# Binder Design Against a Maf-like Protein, One Mutation at a Time

The target is a Maf-like protein from Candidatus Kaiserbacteria.

Target sequence: MIADMKKAREKRTITICSSASFYKQVLEAKTFLEQTGFKVLIPLVARDMEKNKDFRVERYKTWFKKPDDYKRKKFLTKKHFEKVIRGDITLVLNYEKNGVPGYVGGAVLMEMAIALHHRKPIYLLNPIPKSVSYKEELLGMSPMILDGDLANIK

Starting binder sequence: NEDKVDRIIDAIVKLYDDIYGDDDDLKKAEKFLDLMMKLSKEVIKKADKLSDEEIFQKLKEIFLKYIQ

Co-folded model of the target and the binder:
């Protein structure tokens, strides 16, 4: 089993999907996964937050301040879709947010749909949230649950 | 219409990845988007008559001439 996991992870790409609220954790996960032999793709904004040492989400979401500027939002959305498509595995970092354990936001839900359509395995770090309006959609995507442990990615 | 713009944005994403690969920087990506939206106005007008591959190749040609 360990030899099979090592062989399977060599040269494979994990694309990380996450609410921007968790981008610090995205960087930690990237470091761990790279050390275990994966290539890791993360959101552009997460990389920029690291470079600027500023994890305030509102700094990067200009479309809330300028509604006519949603072309930038569309571009960033599509860039991450392409990362999901290029990747071998889609990993969702679903921590607690706003009282919802295992929070999955709208952008991540769309990225999971892209992963499903392109037959990419979907891992959730934490269990599917119990009390969300889109629970049926999450269940229907058949994600594999890691129960908090990134080492469980096969 | 918005479908034409969506197809152009798709091509811009692909072109950025083709040119810059893993050198993925937010400011560079935003500047590239702004530049290519300006340079692609005529391609946008003709998008209905072009395949997605033709759009990509035209944008690639336009960008390569721009940086000469």
């Amino acid at each position: 089993m360990i030899a099979d996991m090592k062989k399977a992870r060599e040269k494979r790409t994990i694309t990380i999907c996450s609410s921007a609220s968790f981008y610090k954790q995205v960087l930690e996960a990237k470091t761990f996964l790279e050390q275990t032999g994966f290539k890791v793709l993360i959101p552009l904004v997460a990389r920029d937050m690291e470079k600027n040492k500023d994890f305030r989400v509102e700094r990067y979401k200009t479309w809330f301040k300028k509604p006519d500027d949603y072309k930038r939002k569309k571009f960033l959305t599509k860039k991450h879709f392409e990362k999901v498509i290029r990747g071998d595995i889609t990993l969702v970092l679903n921590y607690e947010k706003n009282g919802v354990p295992g929070y999955v936001g709208g952008a991540v839900l769309m990225e999971m749909a892209i992963a499903l359509h392109h037959r990419k395995p979907i891992y959730l770090l934490n269990p599917i949230p119990k009390s969300v309006s889109y629970k049926e959609e999450l269940l229907g995507m058949s994600p594999m649950i890691l129960d908090g442990d990134l080492a469980n990615i096969k | 219409n918005e479908d034409k713009v969506d197809r152009i944005i798709d091509a811009i994403v692909k072109l950025y990845d083709d040119i810059y690969g893993d050198d993925d920087d937010l400011k560079k990506a935003e500047k590239f988007l702004d530049l290519m939206m300006k340079l692609s106005k005529e391609v946008i007008k003709k998008a209905d008559k072009l395949s997605d591959e033709e759009i990509f190749q035209k944008l690639k040609e336009i960008f390569l001439k721009y940086i000469q």

Every structure and every outcome below is a structure prediction model's opinion of the interface, computed and not measured in a laboratory.

## 1. Ile12→Ala

The first candidate carried one mutation in the binder's helix 1, Ile12→Ala. It was predicted to be tolerated, with no real change in rank, so the parent sequence stayed as it was. Ile12 had only grazed the target's Phe75, and Ala12 rested against the same ring. Val5 of the binder also gained contact with target Lys71. Little was lost, probably because the larger side chain had been doing little.

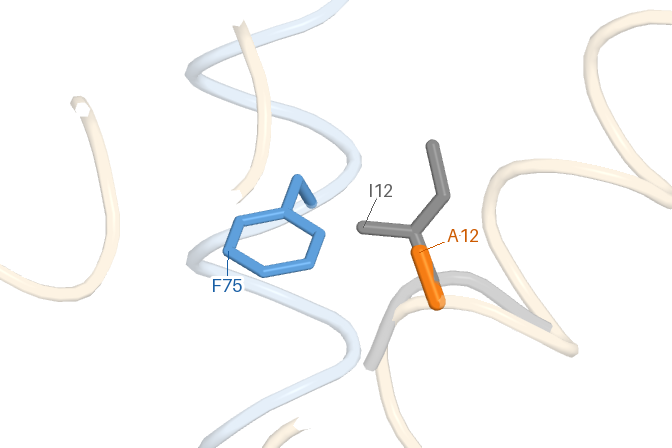
Ile12→Ala beside the target's Phe75, with the old side chain in gray, the new one in orange and the target in blue. These views use one predicted model apiece and draw its polar contacts as dashes; the text goes by what most predictions agree on, which may be fewer bonds.

## 2. Asp6→Gln, Val13→Asp, Leu26→His

This candidate combined Asp6→Gln and Val13→Asp in helix 1 with Leu26→His in helix 2. It ranked far worse and was dropped. In the parent sequence, Asp6 formed a salt bridge with target Lys74, Val13 lay against Phe75, Lys78, Lys79 and Glu82, and Leu26 nestled against Asp48 and Tyr60. The model no longer settled on a binding arrangement, so no new contacts can be read. Polar replacements for two greasy side chains may have contributed, but the three mutations cannot be separated.

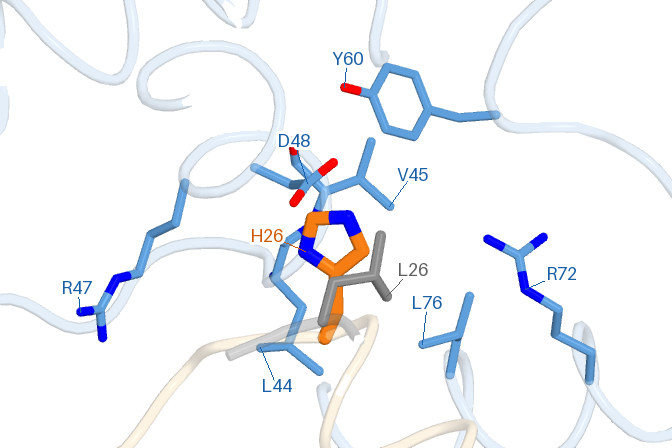
Leu26→His laid onto the earlier design's pose, near target residues Leu44, Val45, Arg47, Asp48, Tyr60, Arg72 and Leu76.

## 3. Leu33→Phe

Here the only mutation was Leu33→Phe, in helix 2. The candidate was predicted to strengthen binding, and it became the new parent sequence. Leu33 had touched the target's Arg72 and Phe75; Phe33 kept both and added Lys71. A larger aromatic surface plausibly suits this patch, where a ring and long side chains offer broad contact. Elsewhere, Ile12 now rested on Phe75, and the backbones of Asp22 and Lys27 gained hydrogen bonds to Arg47 and Asp48.

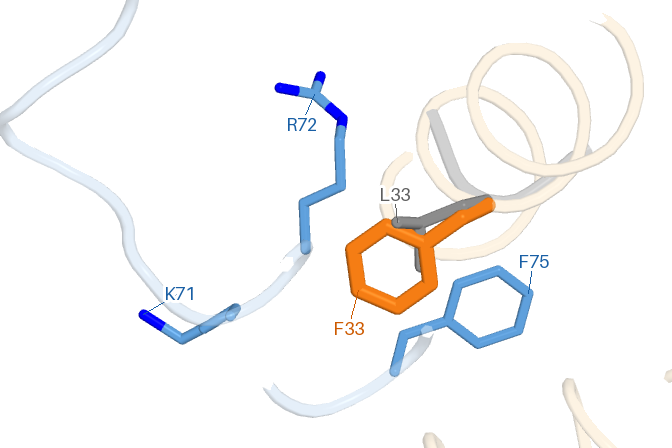
Leu33→Phe beside the target's Lys71, Arg72 and Phe75.

## 4. Lys4→Gln, Asp17→Glu, Ile44→Gln

Three mutations came together: Lys4→Gln and Asp17→Glu in helix 1, and Ile44→Gln in helix 2. Predicted affinity was essentially unchanged, and the parent sequence was kept. Positions 4 and 44 had no steady contact with the target before or after. Asp17 had bridged target Lys79 and Arg86; Glu17 kept only Arg86 and sat close to the like-charged Glu82. The retained charge pairing may explain why the change was tolerated.

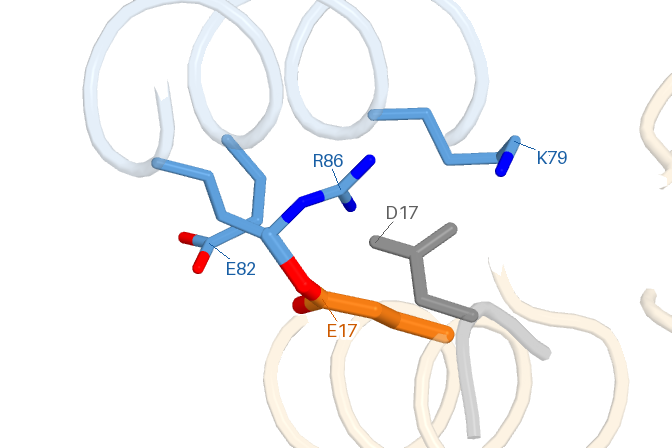
Asp17→Glu near the target's Lys79, Glu82 and Arg86.

## 5. Ile12→Val, Asp22→Ala, Asp25→Glu

This candidate joined Ile12→Val in helix 1 to Asp22→Ala and Asp25→Glu in the loop between the helices. It was expected to be a weaker binder, so none of the three was carried forward. Val12 still touched target Phe75, and Glu25 still bridged Lys51. Asp22, however, had bridged Lys39 and Arg86, whereas Ala22 only brushed Leu41 and Arg47. Losing that negative charge is a likely contributor, though the mutations were not tested apart.

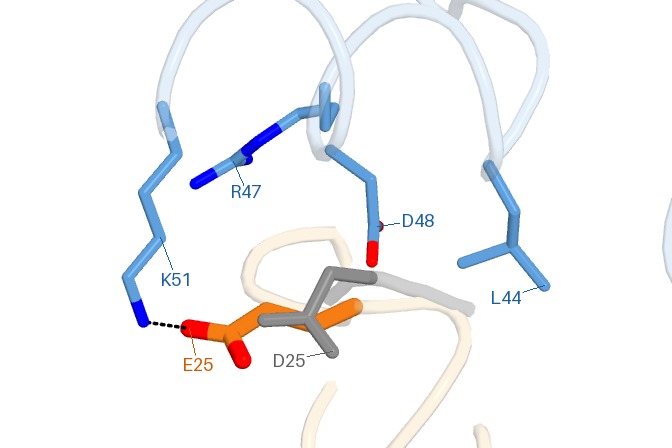
Asp25→Glu near the target's Leu44, Arg47, Asp48 and Lys51.

## 6. Val5→Asp, Ile9→His, Leu26→Tyr

Val5→Asp and Ile9→His in helix 1 were combined with Leu26→Tyr in helix 2. The set was predicted to be highly damaging, and the parent sequence stood. Before the change, Val5 touched target Lys71, Ile9 touched Phe75, and Leu26 lay among Val45, Tyr60 and Leu76. Afterward the model gave no reliable placement of the binder. Polar groups replacing greasy contacts may be to blame, but the share of each mutation is unknown.

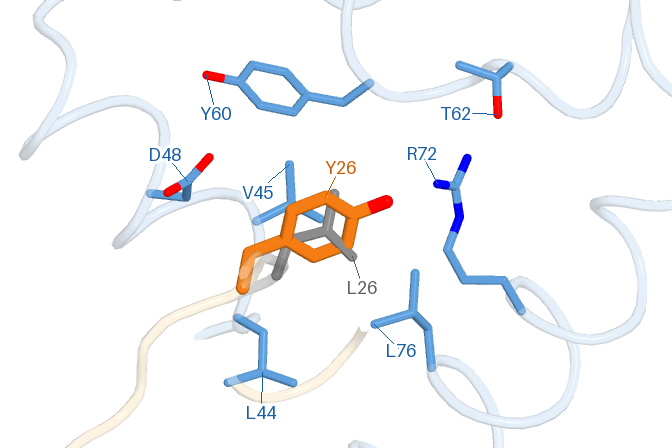
Leu26→Tyr near target residues Leu44, Val45, Asp48, Tyr60, Thr62, Arg72 and Leu76.

## 7. Val13→Glu, Asp25→Lys, Ala29→Ile

The next candidate changed Val13→Glu in helix 1, Asp25→Lys in the loop and Ala29→Ile in helix 2. It ranked far worse and was set aside. Val13 had rested on target Phe75, Lys78, Lys79 and Glu82, Asp25 had bridged Lys51, and Ala29 had touched Lys79. The binding arrangement again became unreliable. Placing Lys25 where an acid had paired with Lys51 would be expected to cause repulsion, but this is only one of three possible causes.

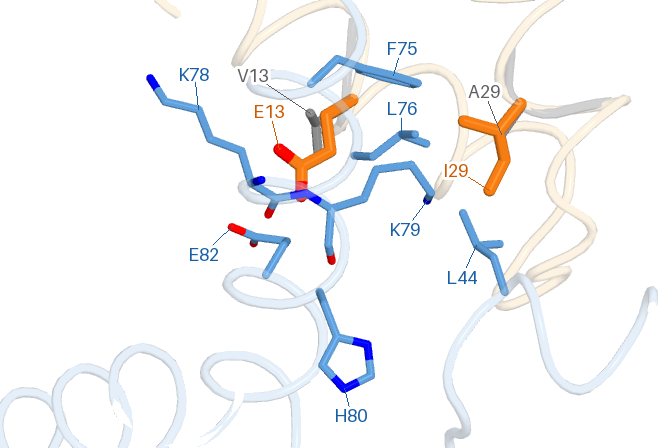
Val13→Glu and Ala29→Ile laid onto the earlier design's pose, near target residues Leu44, Phe75, Leu76, Lys78, Lys79, His80 and Glu82.

## 8. Asp17→Glu

Asp17→Glu in helix 1 was now tried alone. It was predicted to be neutral, and the parent sequence did not change. Asp17 had paired with target Lys79 and Arg86, while Glu17 held only Arg86. Both side chains carry the same negative charge, which probably explains the small effect.

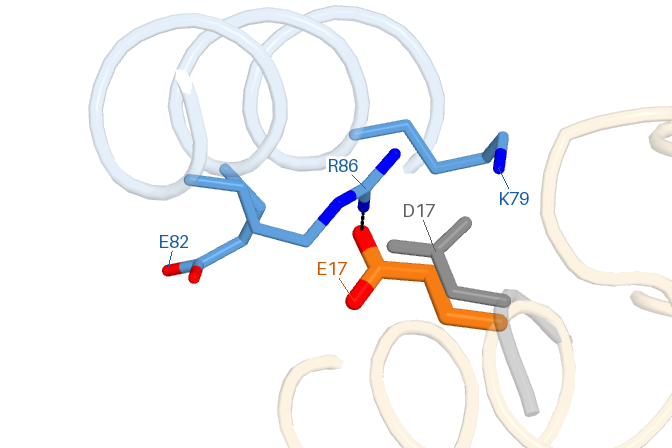
Asp17→Glu near the target's Lys79, Glu82 and Arg86.

## 9. Leu26→Tyr

Leu26→Tyr in helix 2 also returned by itself. Predicted affinity was lower, so Leu26 was retained. Tyr26 kept contact with target Val45 and Leu76, gained Leu44 and lost Tyr60; its backbone hydrogen bond to Asp48 survived. Ala29 and Glu30 even gained contacts with Phe75 and Arg72. The contact list therefore does not account for the loss, although a bulkier, more polar side chain may fit this greasy pocket less well.

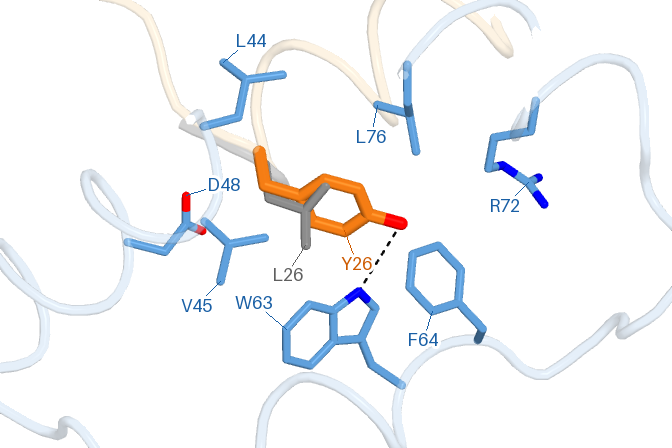
Leu26→Tyr near target residues Leu44, Val45, Asp48, Trp63, Phe64, Arg72 and Leu76.

## 10. Val13→Thr

A single mutation in helix 1, Val13→Thr, made up this candidate. It was predicted to weaken binding greatly, and Val13 stayed. Valine had touched the target's Phe75, Lys78, Lys79 and Glu82; threonine kept only Phe75 and Lys79. The two side chains are similar in size, so threonine's polar hydroxyl is a reasonable suspect.

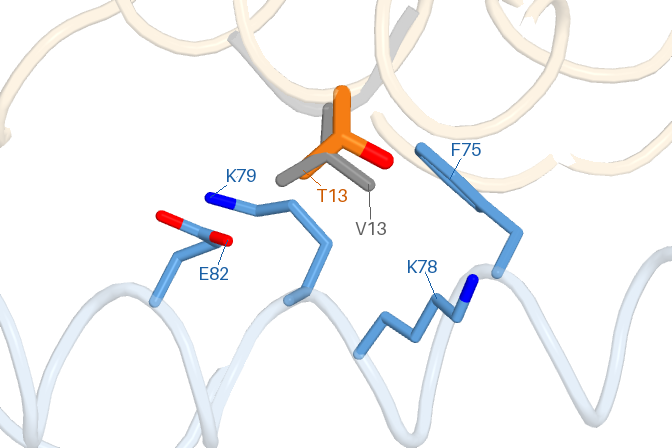
Val13→Thr near the target's Phe75, Lys78, Lys79 and Glu82.

## 11. Ile12→Ala, Ala29→Gln, Glu30→Leu

Ile12→Ala in helix 1 reappeared alongside Ala29→Gln and Glu30→Leu in helix 2. Together they were predicted to be advantageous, and all three entered the parent sequence. Ala12 still rested on target Phe75, Gln29 added Leu44 to its contact with Lys79, and Leu30 added Leu76 to Arg72. Some loop contacts were lost, including Asp22's salt bridge with Lys39. Greasy contact between Leu30 and Leu76 may have helped, but no single mutation can take the credit.

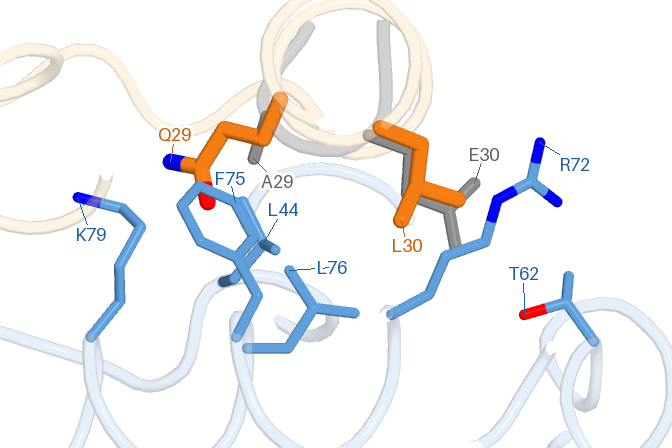
Ala29→Gln and Glu30→Leu near target residues Leu44, Thr62, Arg72, Phe75, Leu76 and Lys79.

## 12. Val13→Ala, Asp17→Glu, Ser51→Thr

This candidate paired two helix 1 mutations, Val13→Ala and Asp17→Glu, with Ser51→Thr in a loop. It was expected to be a much weaker binder and was not adopted. Val13 had touched target Phe75, Lys78 and Lys79, Asp17 had bridged Lys79 and Arg86, and Ser51 had made no steady contact. No dependable pose emerged. Alanine's smaller greasy surface is a plausible cause, since Asp17→Glu alone had been tolerated in an earlier parent.

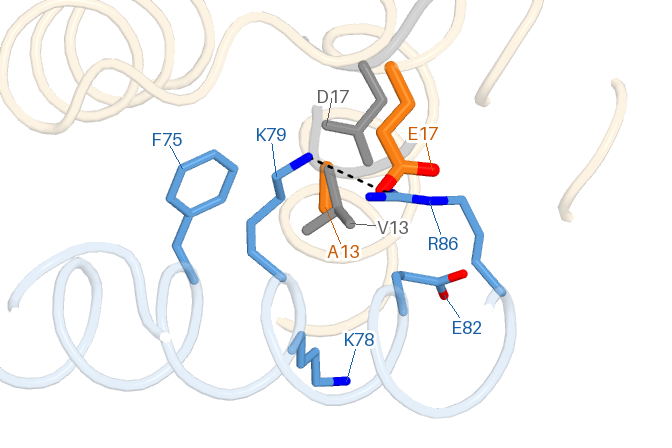
Val13→Ala and Asp17→Glu near the target's Phe75, Lys78, Lys79, Glu82 and Arg86.

## 13. Val13→Leu, Gln29→Glu, Phe32→Leu

Val13→Leu in helix 1 was joined by Gln29→Glu and Phe32→Leu in helix 2. The candidate ranked far worse, leaving the parent sequence in place. Leu13 touched the same target residues as Val13, and Glu29 even gained a salt bridge with Lys79. Phe32 had barely met Phe75, and Leu32 did not meet it steadily. Contacts from Val5 to Lys71, Tyr16 to Lys79 and Asp24 to Leu44 disappeared, but they do not show which mutation was responsible.

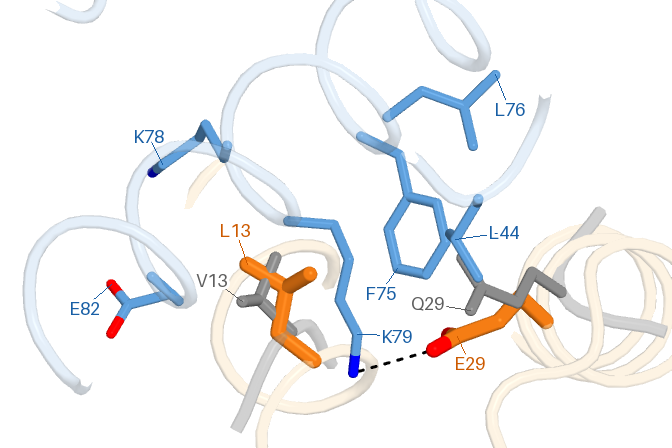
Val13→Leu and Gln29→Glu near target residues Leu44, Phe75, Leu76, Lys78, Lys79 and Glu82.

## 14. Tyr16→Ser, Lys27→Glu, Gln29→Ala

The mutations here were Tyr16→Ser in helix 1, and Lys27→Glu and Gln29→Ala in helix 2. The combination was predicted to strengthen binding, and it became the parent sequence, returning position 29 to alanine. Ser16 touched target Phe75 and hydrogen-bonded to Lys79, which Tyr16 had only touched. Glu27 formed a salt bridge with Lys51, despite lying near the like-charged Asp48. Ala29 kept Lys79 but gave up Leu44. The new charge pairing may have helped, though its effect was not isolated.

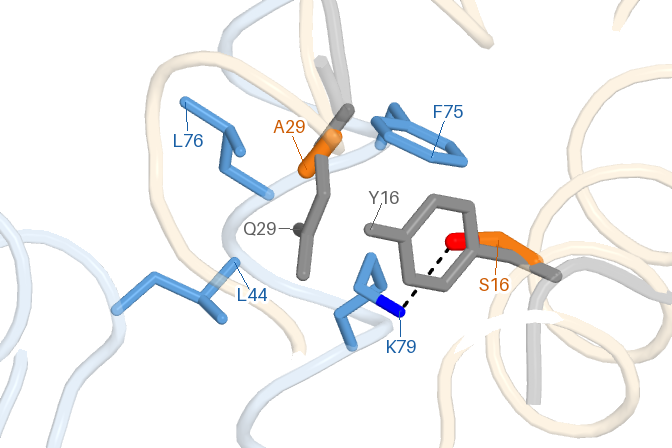
Gln29→Ala and Tyr16→Ser near the target's Leu44, Phe75, Leu76 and Lys79.

## 15. Ile9→Tyr, Asp23→Glu, Asp24→Tyr

Ile9→Tyr in helix 1 came with two loop mutations, Asp23→Glu and Asp24→Tyr. Predicted affinity was far lower, and the parent sequence was kept. Tyr9 touched target Lys74, Phe75 and Lys78 and hydrogen-bonded to the backbone of Lys71, more contact than Ile9 had made. Residue 23 barely met Arg47 either way. Tyr24, being uncharged, could not keep Asp24's salt bridge with Lys79, a possible part of the cost.

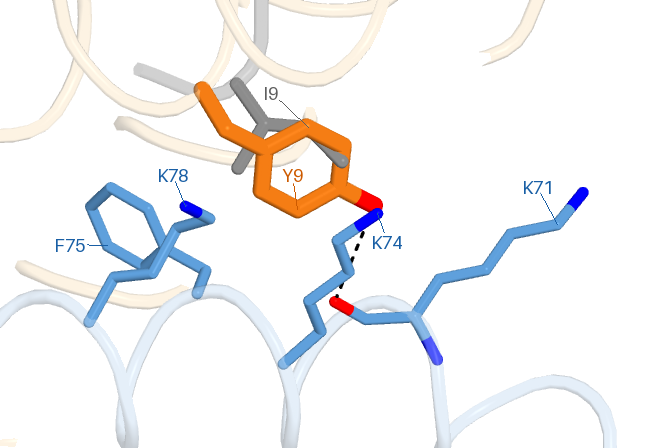
Ile9→Tyr near the target's Lys71, Lys74, Phe75 and Lys78.

## 16. Ile9→Val, Ala29→Gln, Phe32→Ile

This candidate held Ile9→Val in helix 1, plus Ala29→Gln and Phe32→Ile in helix 2. It was predicted to be strongly damaging and went no further. Val9 kept target Phe75 and added Lys74; Gln29 touched Leu44 and Phe75 and hydrogen-bonded to Lys79. Ile32 lost Phe32's faint contact with Phe75, and Ser16 also left that ring. With gains and losses on both sides, the contacts do not explain so large a drop.

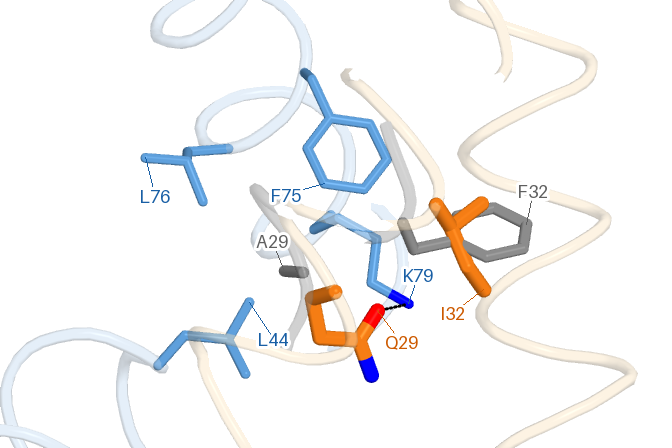
Ala29→Gln and Phe32→Ile near the target's Leu44, Phe75, Leu76 and Lys79.

## 17. Ile9→Met, Ala12→Val, Asp17→Glu

Three helix 1 mutations were combined: Ile9→Met, Ala12→Val and Asp17→Glu. The candidate ranked far worse, so the parent sequence remained. Met9 added target Lys78 to Phe75, and Glu17 bridged Lys79, Lys83 and Arg86. Val12, however, only skimmed Phe75, where Ala12 had rested firmly. Val5 also lost Lys71. The extra bulk at position 12 may have fitted poorly, but the mutations were not separated.

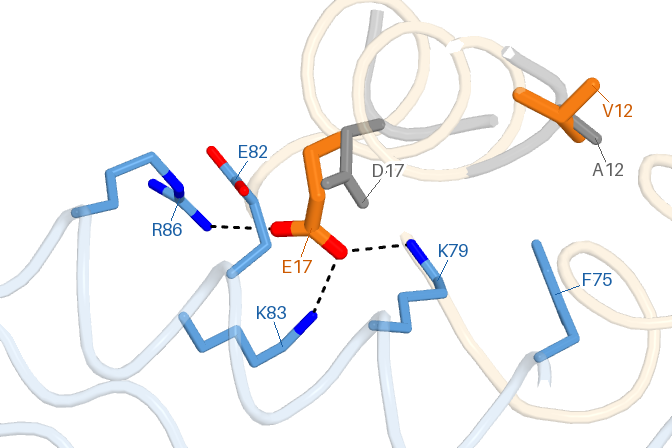
Asp17→Glu and Ala12→Val near the target's Phe75, Lys79, Glu82, Lys83 and Arg86.

## The final design

The best design was the parent sequence set by candidate 14. It differs from the start by Ile12→Ala, Tyr16→Ser, Lys27→Glu, Glu30→Leu and Leu33→Phe, and is predicted to bind far better.

Final binder sequence: NEDKVDRIIDAAVKLSDDIYGDDDDLEKALKFFDLMMKLSKEVIKKADKLSDEEIFQKLKEIFLKYIQ

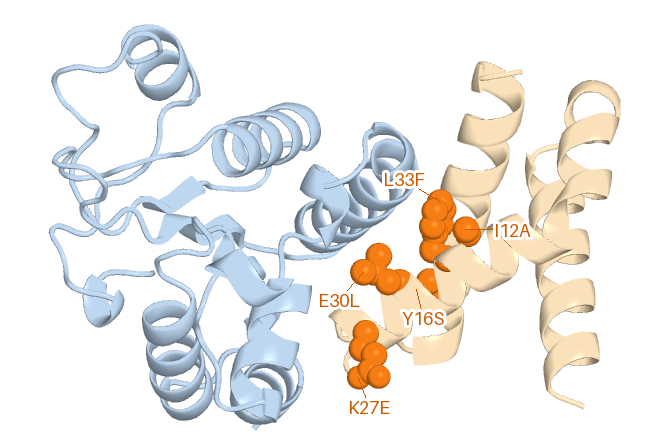
The whole final complex, with the target in pale blue, the binder in pale orange and the side chains that differ from the start as orange spheres.

## What this target wants from a binder

The predictions favor a greasy core around the target's Phe75, ringed by acidic side chains that answer its many lysines and arginines. Val13 has the strongest case: threonine alone was far worse, and every candidate replacing Val13 fell far behind. Leu26 also deserves protection, since tyrosine alone was worse. Phe33 is favored over leucine on direct evidence.

Ile9 is best kept, with less certainty, because each replacement came with other mutations. A small alanine at 12 was tolerated alone and belongs to the final design, while valine there appeared only in losing combinations. Leu30, Ser16 and Glu27 arrived in winning groups, so their separate value is unproven. Position 29 accepted alanine or glutamine in improved designs, though glutamine also appeared in a poor one.

For charge, the predictions favor acids at 6, 10, 17, 22, 24, 25, 27 and 34, facing basic target residues. Position 17 accepts aspartate or glutamate. Swaps that removed the acid at 6, 22, 24 or 25 appeared only in losing groups, while 10 and 34 were never tested. The clearest things to avoid are a polar side chain at 13 and tyrosine at 26. Added contacts alone are a poor guide, since several candidates gained them and still ranked far worse.